How can a binder grip a surface of strands and loops where charged side chains crowd around a small hydrophobic patch? The target is a DUF1840 domain-containing protein from Betaproteobacteria, and the binder is a nanobody. All structures and outcomes here are computed, with no experimental confirmation.

Target: MAALVHFESRIGNLIMFRHHATQLLKIMGLSGEVPSAILPDEISVALSRAREHPSLKDSLKDENKPTNNDNNIDLNTRAKPLFDLLERAKSRNCEVMWR

Starting binder: QVQLVESGGGLVQAGGSLRLSCAASGSIGRILYMGWYRQAPGKQREVVATSFDDGSTFYADSVKGRFTISRDNDKNTVDLQMNNLKPEDTADYYCRALEHVSSDDNDEYWGQGTQVTVSS

Here is the predicted structure of the unmutated complex.
């Protein structure tokens, strides 16, 4: 059983709970299947879809608001490490794989 | 520190089969994954199939059901069985391994490639 998803690439690794990883992958327009991969030429479209997704769009515009309470998880905060990894992978022209 | 050597490429008729093999040697640490990439003329290199160190596998949609990756951790080899080959599978095939270094950096290794040509 894989309770965690391991994102792995030449330029870094990231571990997330499976539920959060799958949610973010689907927000990027990917299937959410594990294992899977994203190629560097697919990253720009995936990040653009995520930025326009309703689940993230409202959170992103709310940069100056106070912290959310415990029951309203800030999806943008959970997403940031993954998006940073993907931006670096895009700039370095390398794929990211997860399992 | 890791050297990858591919074998098994060649010319085959559409509908045929080939088996690629890749052997890793040298100072081998923790290999996060080993797998196969391909690059056709005028196209970007793409992932074909990956075997992770936990035994899970990934396949590109274009090869699912036709290709099977297998890994032998005792021999440090990864094989790609390619069945029902199509002309669009024609490419240089490369073995790749990713070796763990740290949370911020991994070492990648590539073989020199083996040519697969599928004629119609």
């Amino acid at each position: 059983m894989a309770a965690l998803v391991h994102f792995e690439s030449r330029i870094g690794n990231l571990i997330m709970f499976r539920h959060h990883a799958t949610q973010l992958l689907k927000i990027m327009g990917l299937s959410g299947e594990v294992p899977s991969a994203i190629l560097p030429d697919e990253i720009s479209v995936a990040l653009s879809r995520a930025r326009e997704h309703p689940s993230l769009k409202d959170s992103l515009k709310d940069e100056n608001k106070p912290t959310n309470n415990d029951n309203n998880i800030d999806l943008n905060t959970r997403a940031k490490p993954l998006f940073d990894l993907l931006e670096r992978a895009k700039s370095r022209n390398c794929e990211v794989m997860w399992r | 520190q890791v050297q990858l050597v591919e074998s098994g490429g060649g010319l085959v008729q559409a509908g045929g089969s080939l088996r690629l093999s890749c052997a890793a040697s040298g100072s081998i640490g923790r290999i996060l994954y080993m797998g196969w990439y391909r690059q056709a003329p005028g196209k970007q290199r793409e992932v074909v199939a990956t075997s992770f160190d936990d035994g899970s596998t990934f396949y590109a949609d274009s090869v699912k059901g036709r290709f099977t990756i297998s890994r032998d951790n005792d021999k440090n080899t990864v094989d790609l069985q390619m069945n029902n080959l199509k002309p669009e599978d024609t490419a240089d095939y490369y073995c790749r391994a990713l070796e763990h270094v740290s949370s911020d950096d991994n070492d990648e290794y590539w073989g020199q490639g083996t040519q697969v040509t599928v004629s119609s």

Each mutant is made from, and compared with, the best binder so far, called the working design. Swapped residues always belong to the binder, and their contact partners to the target.

Problem 1. Leu32 rests against target Glu8, and Ser103 pairs backbones with Asn13. Do L32M and S103K reduce predicted affinity?

Solution. Yes, it seems to fall sharply. Met32 still meets Glu8, but Lys103 loses the pairing, and binder Ser102 and Tyr33 lose hydrogen bonds. Loosening around target Asn13 may contribute.

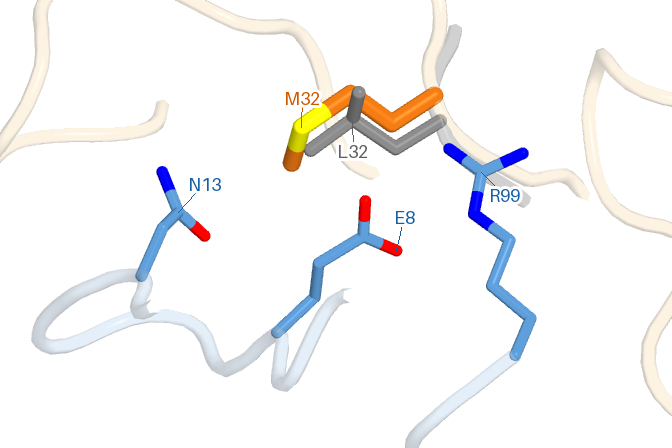
L32M near target Glu8, Asn13 and Arg99, with the old side chain gray, the new orange and target residues blue. Here and below, any dashes link polar atoms that lie close in one sampled model; some don't hold up in repeat predictions, and the text doesn't count them.

Problem 2. Leu98 covers target Glu8, Ser9 and Arg10, while His100 grazes Asn13 and Ser103 bonds to it. Is the L98S, H100T, S103Q mutant predicted to bind more strongly or weakly?

Solution. Far more weakly, with no reliable placement. Serine may be too small to replace leucine's packing.

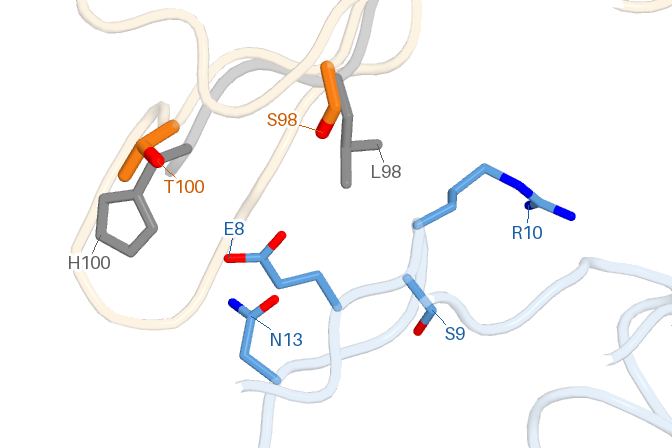
L98S and H100T overlaid on the earlier pose, near target Glu8, Arg10 and Asn13.

Problem 3. Phe52 lies against target Pro35, Met97 and Arg99, and Ser56 against Pro35. Label F52I with S56P as gain, loss or neutral for predicted binding.

Solution. A large loss, and the docking becomes uncertain. Removing the ring or constraining the loop with proline could be responsible.

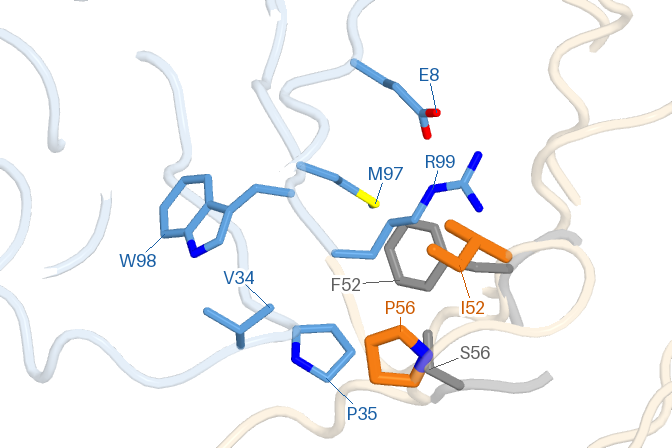
F52I and S56P overlaid on the earlier pose, near target Pro35, Met97 and Arg99.

Problem 4. Leu32 touches target Glu8, while Tyr33 hydrogen-bonds to Glu95 and touches Met97. Does predicted binding survive L32E and Y33F intact?

Solution. No, it weakens greatly, leaving no dependable pose. Glutamate may repel Glu8, and phenylalanine lacks the bonding hydroxyl.

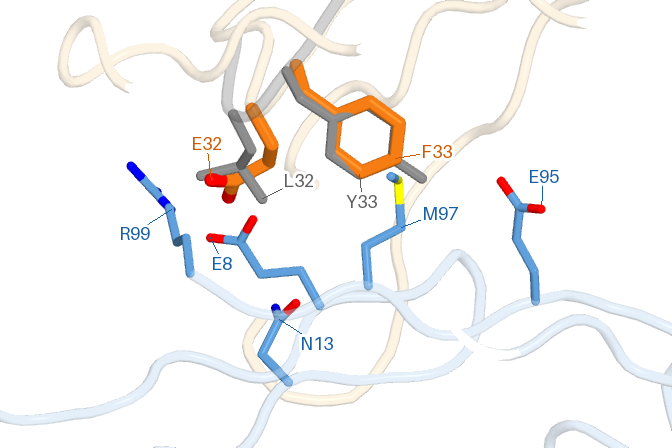
L32E and Y33F near target Glu8, Glu95 and Met97.

Problem 5. Phe52 covers the target's Pro35 and Met97 patch, and Glu108 salt-bridges Arg10. With F52L and E108S, would the modelled binder hold on more firmly?

Solution. No, far less firmly, and its position is unresolved. Both aromatic packing and charge pairing probably suffer.

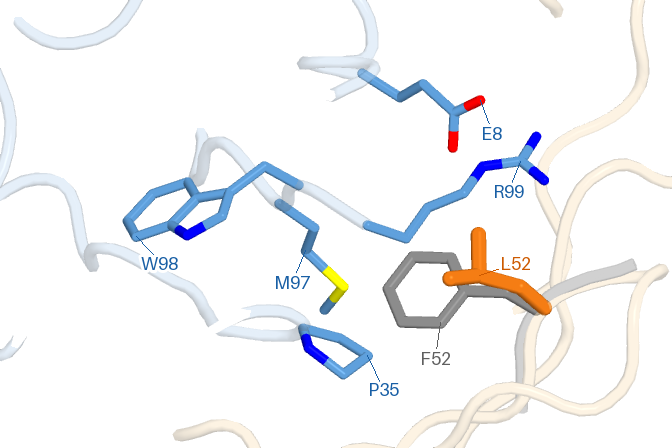
F52L overlaid on the earlier pose, near target Pro35, Met97 and Arg99.

Problem 6. Tyr33 bonds to target Glu95, Leu98 covers Glu8 through Arg10, and Ser102's backbone bonds to Asn13. Do Y33R, L98Y and S102L reduce predicted affinity?

Solution. Yes, steeply. No trustworthy arrangement emerges, perhaps because longer or bulkier side chains fit poorly.

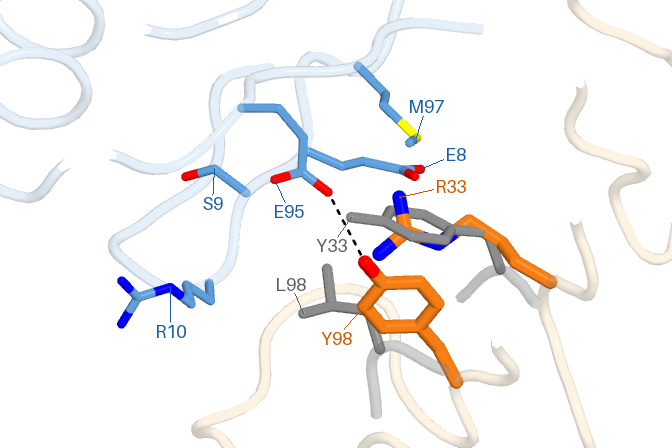
L98Y and Y33R near target Glu8, Arg10 and Glu95.

Problem 7. Asp104 brushes target Ile11 and Gly12, and Glu108 pairs with Arg10. Is the D104P, E108D mutant a stronger or weaker predicted binder?

Solution. Weaker. Asp108 keeps the salt bridge and Pro104 skims Gly12 and Asn13, but binder Tyr33 loses its bond to target Glu95, while binder Tyr37 and Val47 leave target Met97. The binder may have shifted.

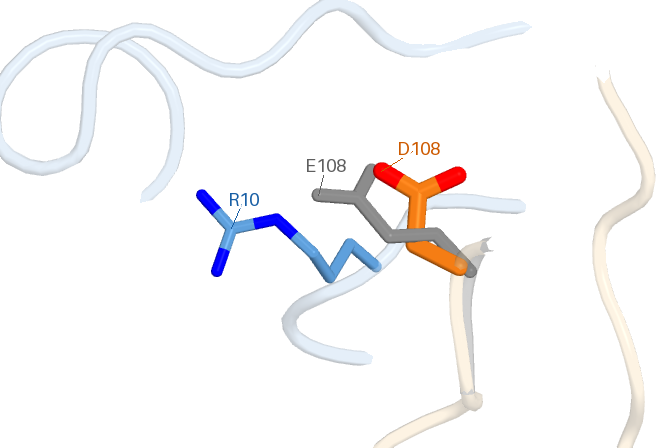
E108D beside target Arg10.

Problem 8. Asp53 salt-bridges target Arg99, and Asn106 hydrogen-bonds to Ser9, Arg10 and Asn13. Is D53E with N106L a predicted gain, a loss or neutral?

Solution. A large loss, without a credible pose. Leucine cannot supply asparagine's side-chain hydrogen bonds, a plausible cause.

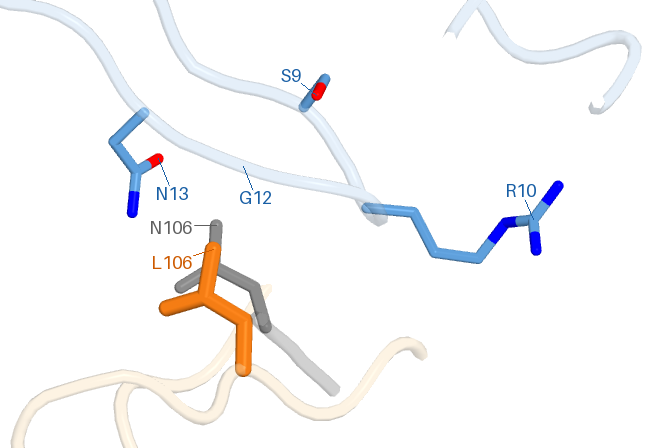
N106L overlaid on the earlier pose, near target Ser9, Arg10 and Asn13.

Problem 9. Arg96 pairs with target Glu95, while Ser102 and Asn106 both bond to Asn13. Does predicted binding withstand R96V, S102E and N106G?

Solution. No, it drops heavily, and contacts cannot be assigned. Removing a salt bridge and the bonding amide together probably costs too much.

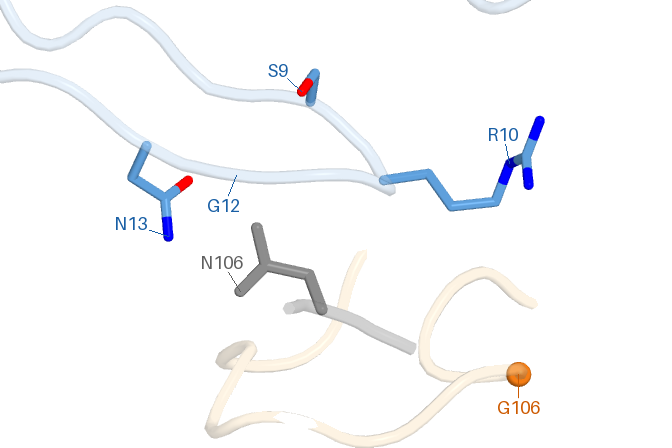
N106G overlaid on the earlier pose, near target Ser9, Arg10 and Asn13.

Problem 10. Leu32 meets target Glu8, and Ser103 pairs with Asn13. Would L32Y and S103G give a firmer predicted grip?

Solution. No, a much looser one, with uncertain placement. Tyrosine may crowd Glu8, or glycine may make the loop too flexible.

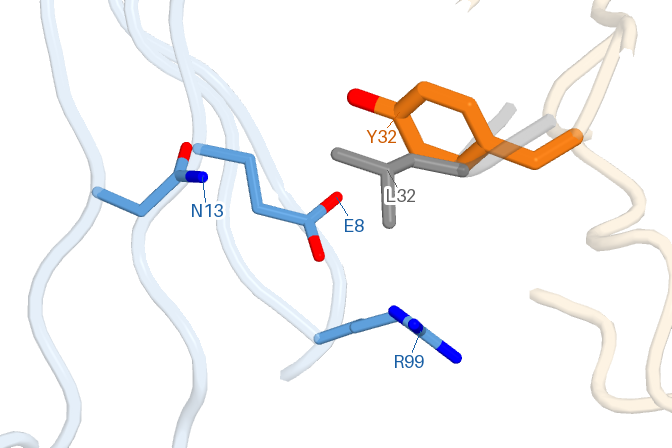
L32Y near target Glu8, Asn13 and Arg99.

Problem 11. Ser103 bonds to target Asn13, Asp105 skims Arg10 and Gly12, and Glu108 salt-bridges Arg10. Do S103L, D105N and E108D lower predicted affinity?

Solution. Yes, it seems to decrease. Leu103 adds a backbone bond to Asn13 and Asn105 stays peripheral, but Asp108 loses the bridge. Binder Tyr33 also loses its hydrogen bond, and Tyr37 its contact with target Met97, which may matter more.

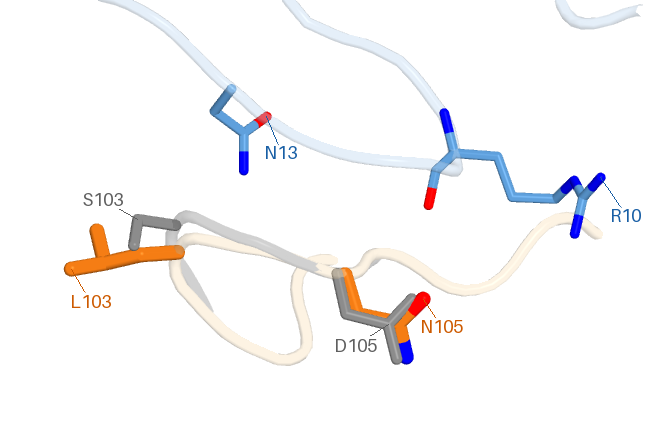
S103L and D105N near target Arg10 and Asn13.

Problem 12. Leu32 touches target Glu8, Phe52 the hydrophobic patch, and Ser103 the backbone of Asn13. Is L32F with F52M and S103Q a predicted gain, a loss or neutral?

Solution. A large loss. The docking is unreliable, possibly because flexible methionine replaces a flat ring poorly.

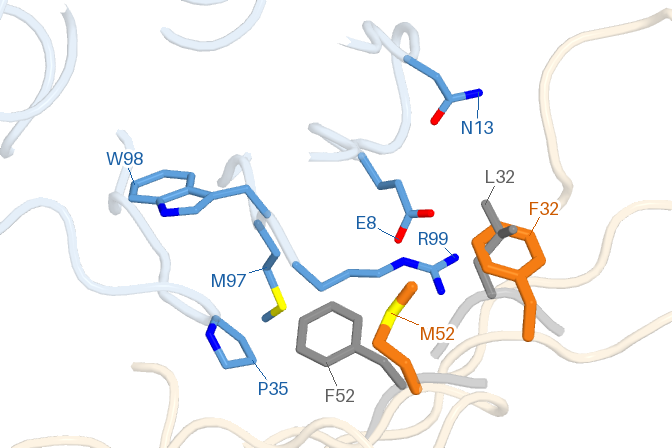
F52M and L32F overlaid on the earlier pose, near target Glu8, Pro35 and Met97.

Problem 13. Phe58 lies along target Pro35, Ser36 and Ala37, and His100 grazes Asn13. Does predicted binding survive F58L and H100L intact?

Solution. Yes, and it improves, so both swaps enter the working design. Leu58 keeps Pro35 and Ser36, and Leu100 stays marginal. Binder Asp54 and Asn106 gain packing against target Arg99 and Arg10 respectively, although binder Lys64 loses its bridge to target Glu33 and binder Asp53 nears the target's like-charged Glu8. Better seating is plausible, but neither swap can be credited alone.

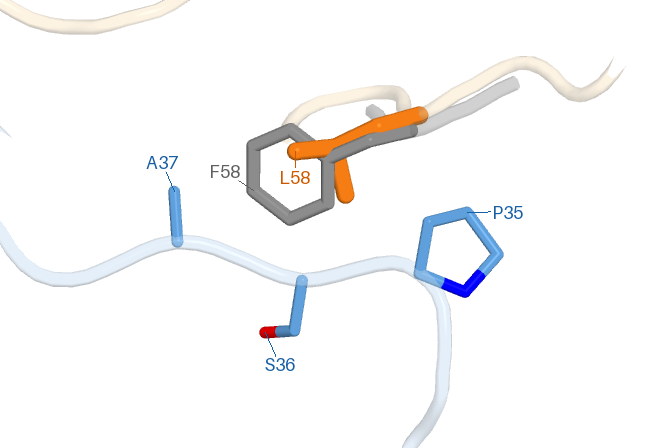
F58L near target Pro35, Ser36 and Ala37.

Problem 14. Asp105 brushes target Arg10 through Gly12, while Glu108 bridges Arg10 but sits near Glu95. With D105E and E108D, would the modelled hold be firmer?

Solution. No, about as firm, and the working design stays. Glu105 remains peripheral. Asp108 sheds both the bridge and the nearby like charge, changes that may offset each other, though binder Tyr33 and Tyr37 also lose contacts.

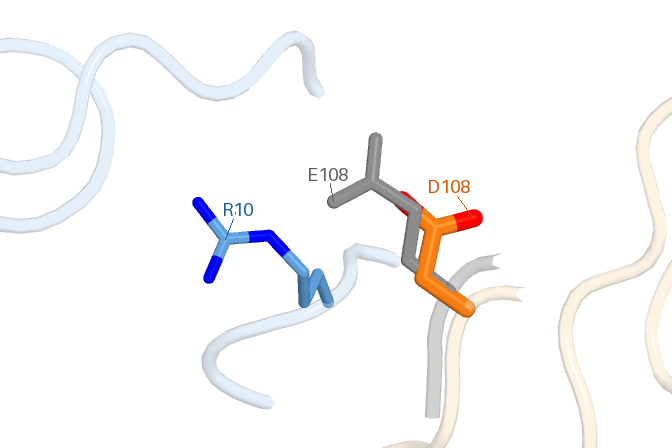
E108D beside target Arg10.

Problem 15. Arg30 sits near target Arg99, Ser56 skims Pro35 and Arg99, and Asn106 bonds to Ser9, Arg10 and Asn13. Do R30H, S56N and N106D reduce predicted affinity?

Solution. Yes, severely, and no convincing pose remains. Aspartate lacks asparagine's side-chain hydrogen-bond donor, which may break that network.

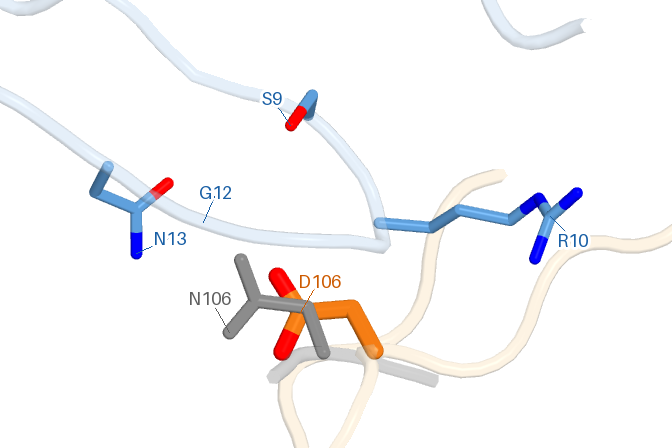
N106D near target Ser9, Arg10 and Asn13.

Problem 16. Phe52 spans target Pro35, Met97 and Arg99, and Leu100 grazes Asn13. Is the F52I, L100W mutant predicted to bind more strongly or weakly?

Solution. Far more weakly. Ile52 and binder Tyr37 lose target Met97, and Trp100 finds no lasting partner. Binder Tyr33 switches its bond from target Glu95 to Glu8. Uncovering Met97 probably outweighs an extra backbone bond to target Asn13.

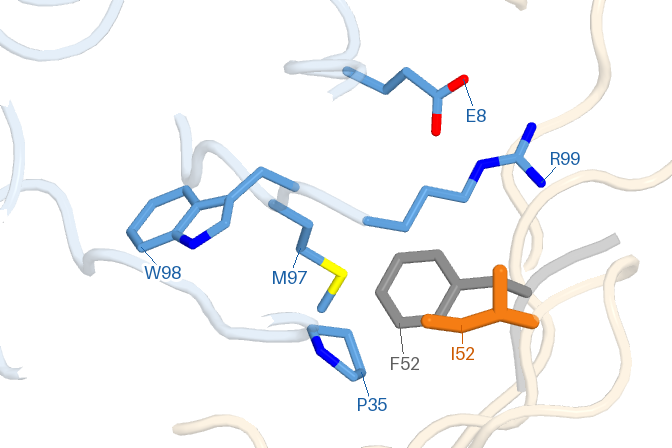
F52I near target Pro35, Met97 and Arg99.

Problem 17. Thr57 brushes target Pro35, Arg96 bridges Glu95, and Glu108 bridges Arg10 while lying near Glu95. Would T57I, R96K and E108D tighten the predicted hold?

Solution. Yes, and all three join the working design. Ile57 stays marginal, while Lys96 and Asp108 keep both bridges. Binder Asp53 loses its bridge to target Arg99, but it no longer sits close to target Glu8, nor does Asp108 to Glu95. Reduced repulsion may help, although E108D brings no gain in its other combinations.

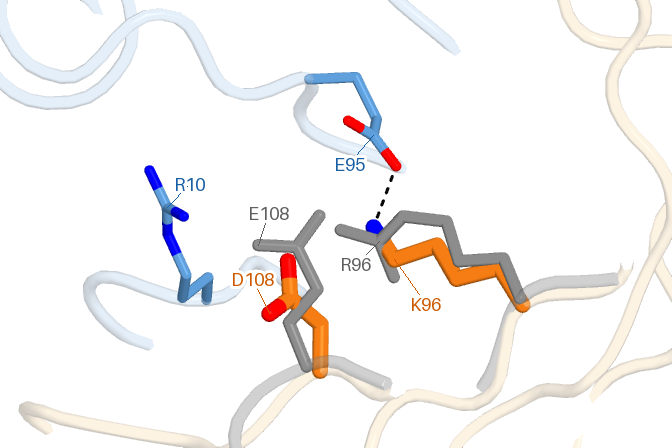
E108D and R96K near target Arg10 and Glu95.

Problem 18. Lys96 pairs with target Glu95, and Ser102's backbone bonds to Asn13. Is K96R with S102N a predicted gain, a loss or neutral?

Solution. A loss. Both interactions persist and binder Asp53 regains its bridge to target Arg99, so the contacts do not explain it.

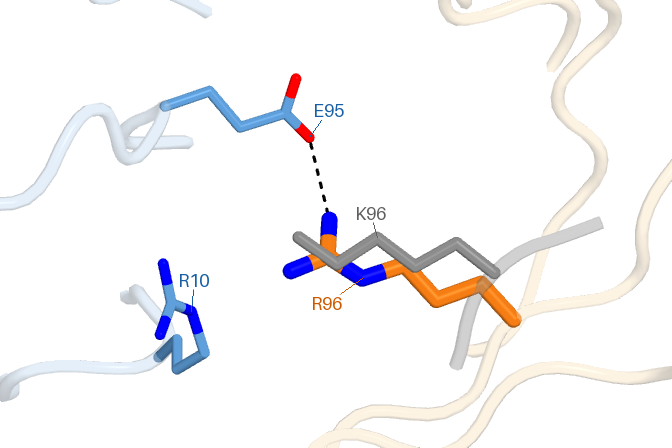
K96R near target Arg10 and Glu95.

Problem 19. Thr50 rests against target Met97, and Ser103 pairs with Asn13. Does predicted binding come through T50R and S103F intact?

Solution. No, it weakens greatly, with no reliable docking. A long, charged arginine probably suits the hydrophobic patch poorly, though phenylalanine could also disturb its loop.

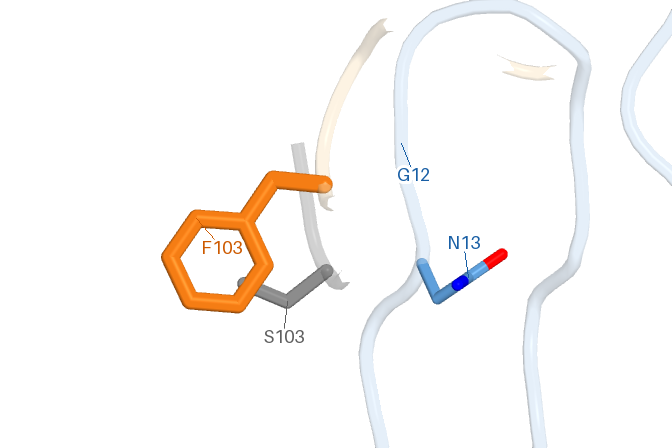
S103F overlaid on the earlier pose, near target Gly12 and Asn13.

The best design overall is mutant 17, which carries T57I, F58L, R96K, H100L and E108D. It has a confidently modelled interface and is predicted to bind far better than the start.

Final binder: QVQLVESGGGLVQAGGSLRLSCAASGSIGRILYMGWYRQAPGKQREVVATSFDDGSILYADSVKGRFTISRDNDKNTVDLQMNNLKPEDTADYYCKALELVSSDDNDDYWGQGTQVTVSS

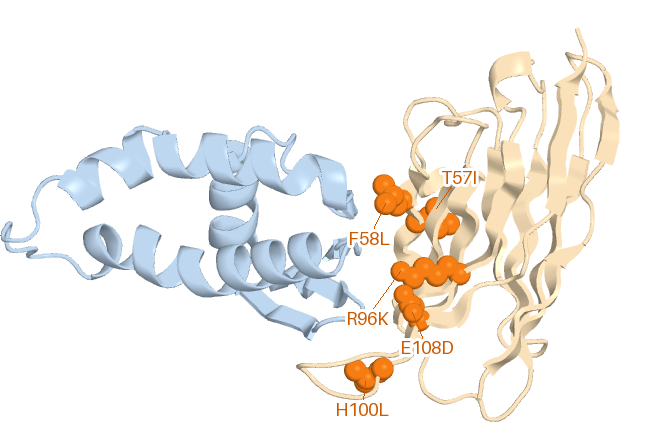
The final complex, with the target pale blue, the binder pale orange and side chains that differ from the start as orange spheres.

The predictions favor a binder that covers target Pro35 and Met97 with aromatic Phe52, supported by uncharged Val47, Thr50 and Leu58. Around that patch, they favor matched polar partners: binder Tyr33, Tyr37 and Lys96 for target Glu95, binder Asp54 for target Arg99, and binder Asp108 for target Arg10. Along target Glu8 through Asn13, binder Leu32 and Leu98 supply aliphatic packing, while Asn106 and the backbones of Ser102 and Ser103 supply hydrogen bonds.

Every mutant replacing binder Leu32, Phe52, Leu98 or Asn106 fares far worse, though always alongside other swaps. The predictions therefore favor keeping those side chains, avoiding charge on the hydrophobic patch, and limiting changes to the rim or to swaps that preserve charge.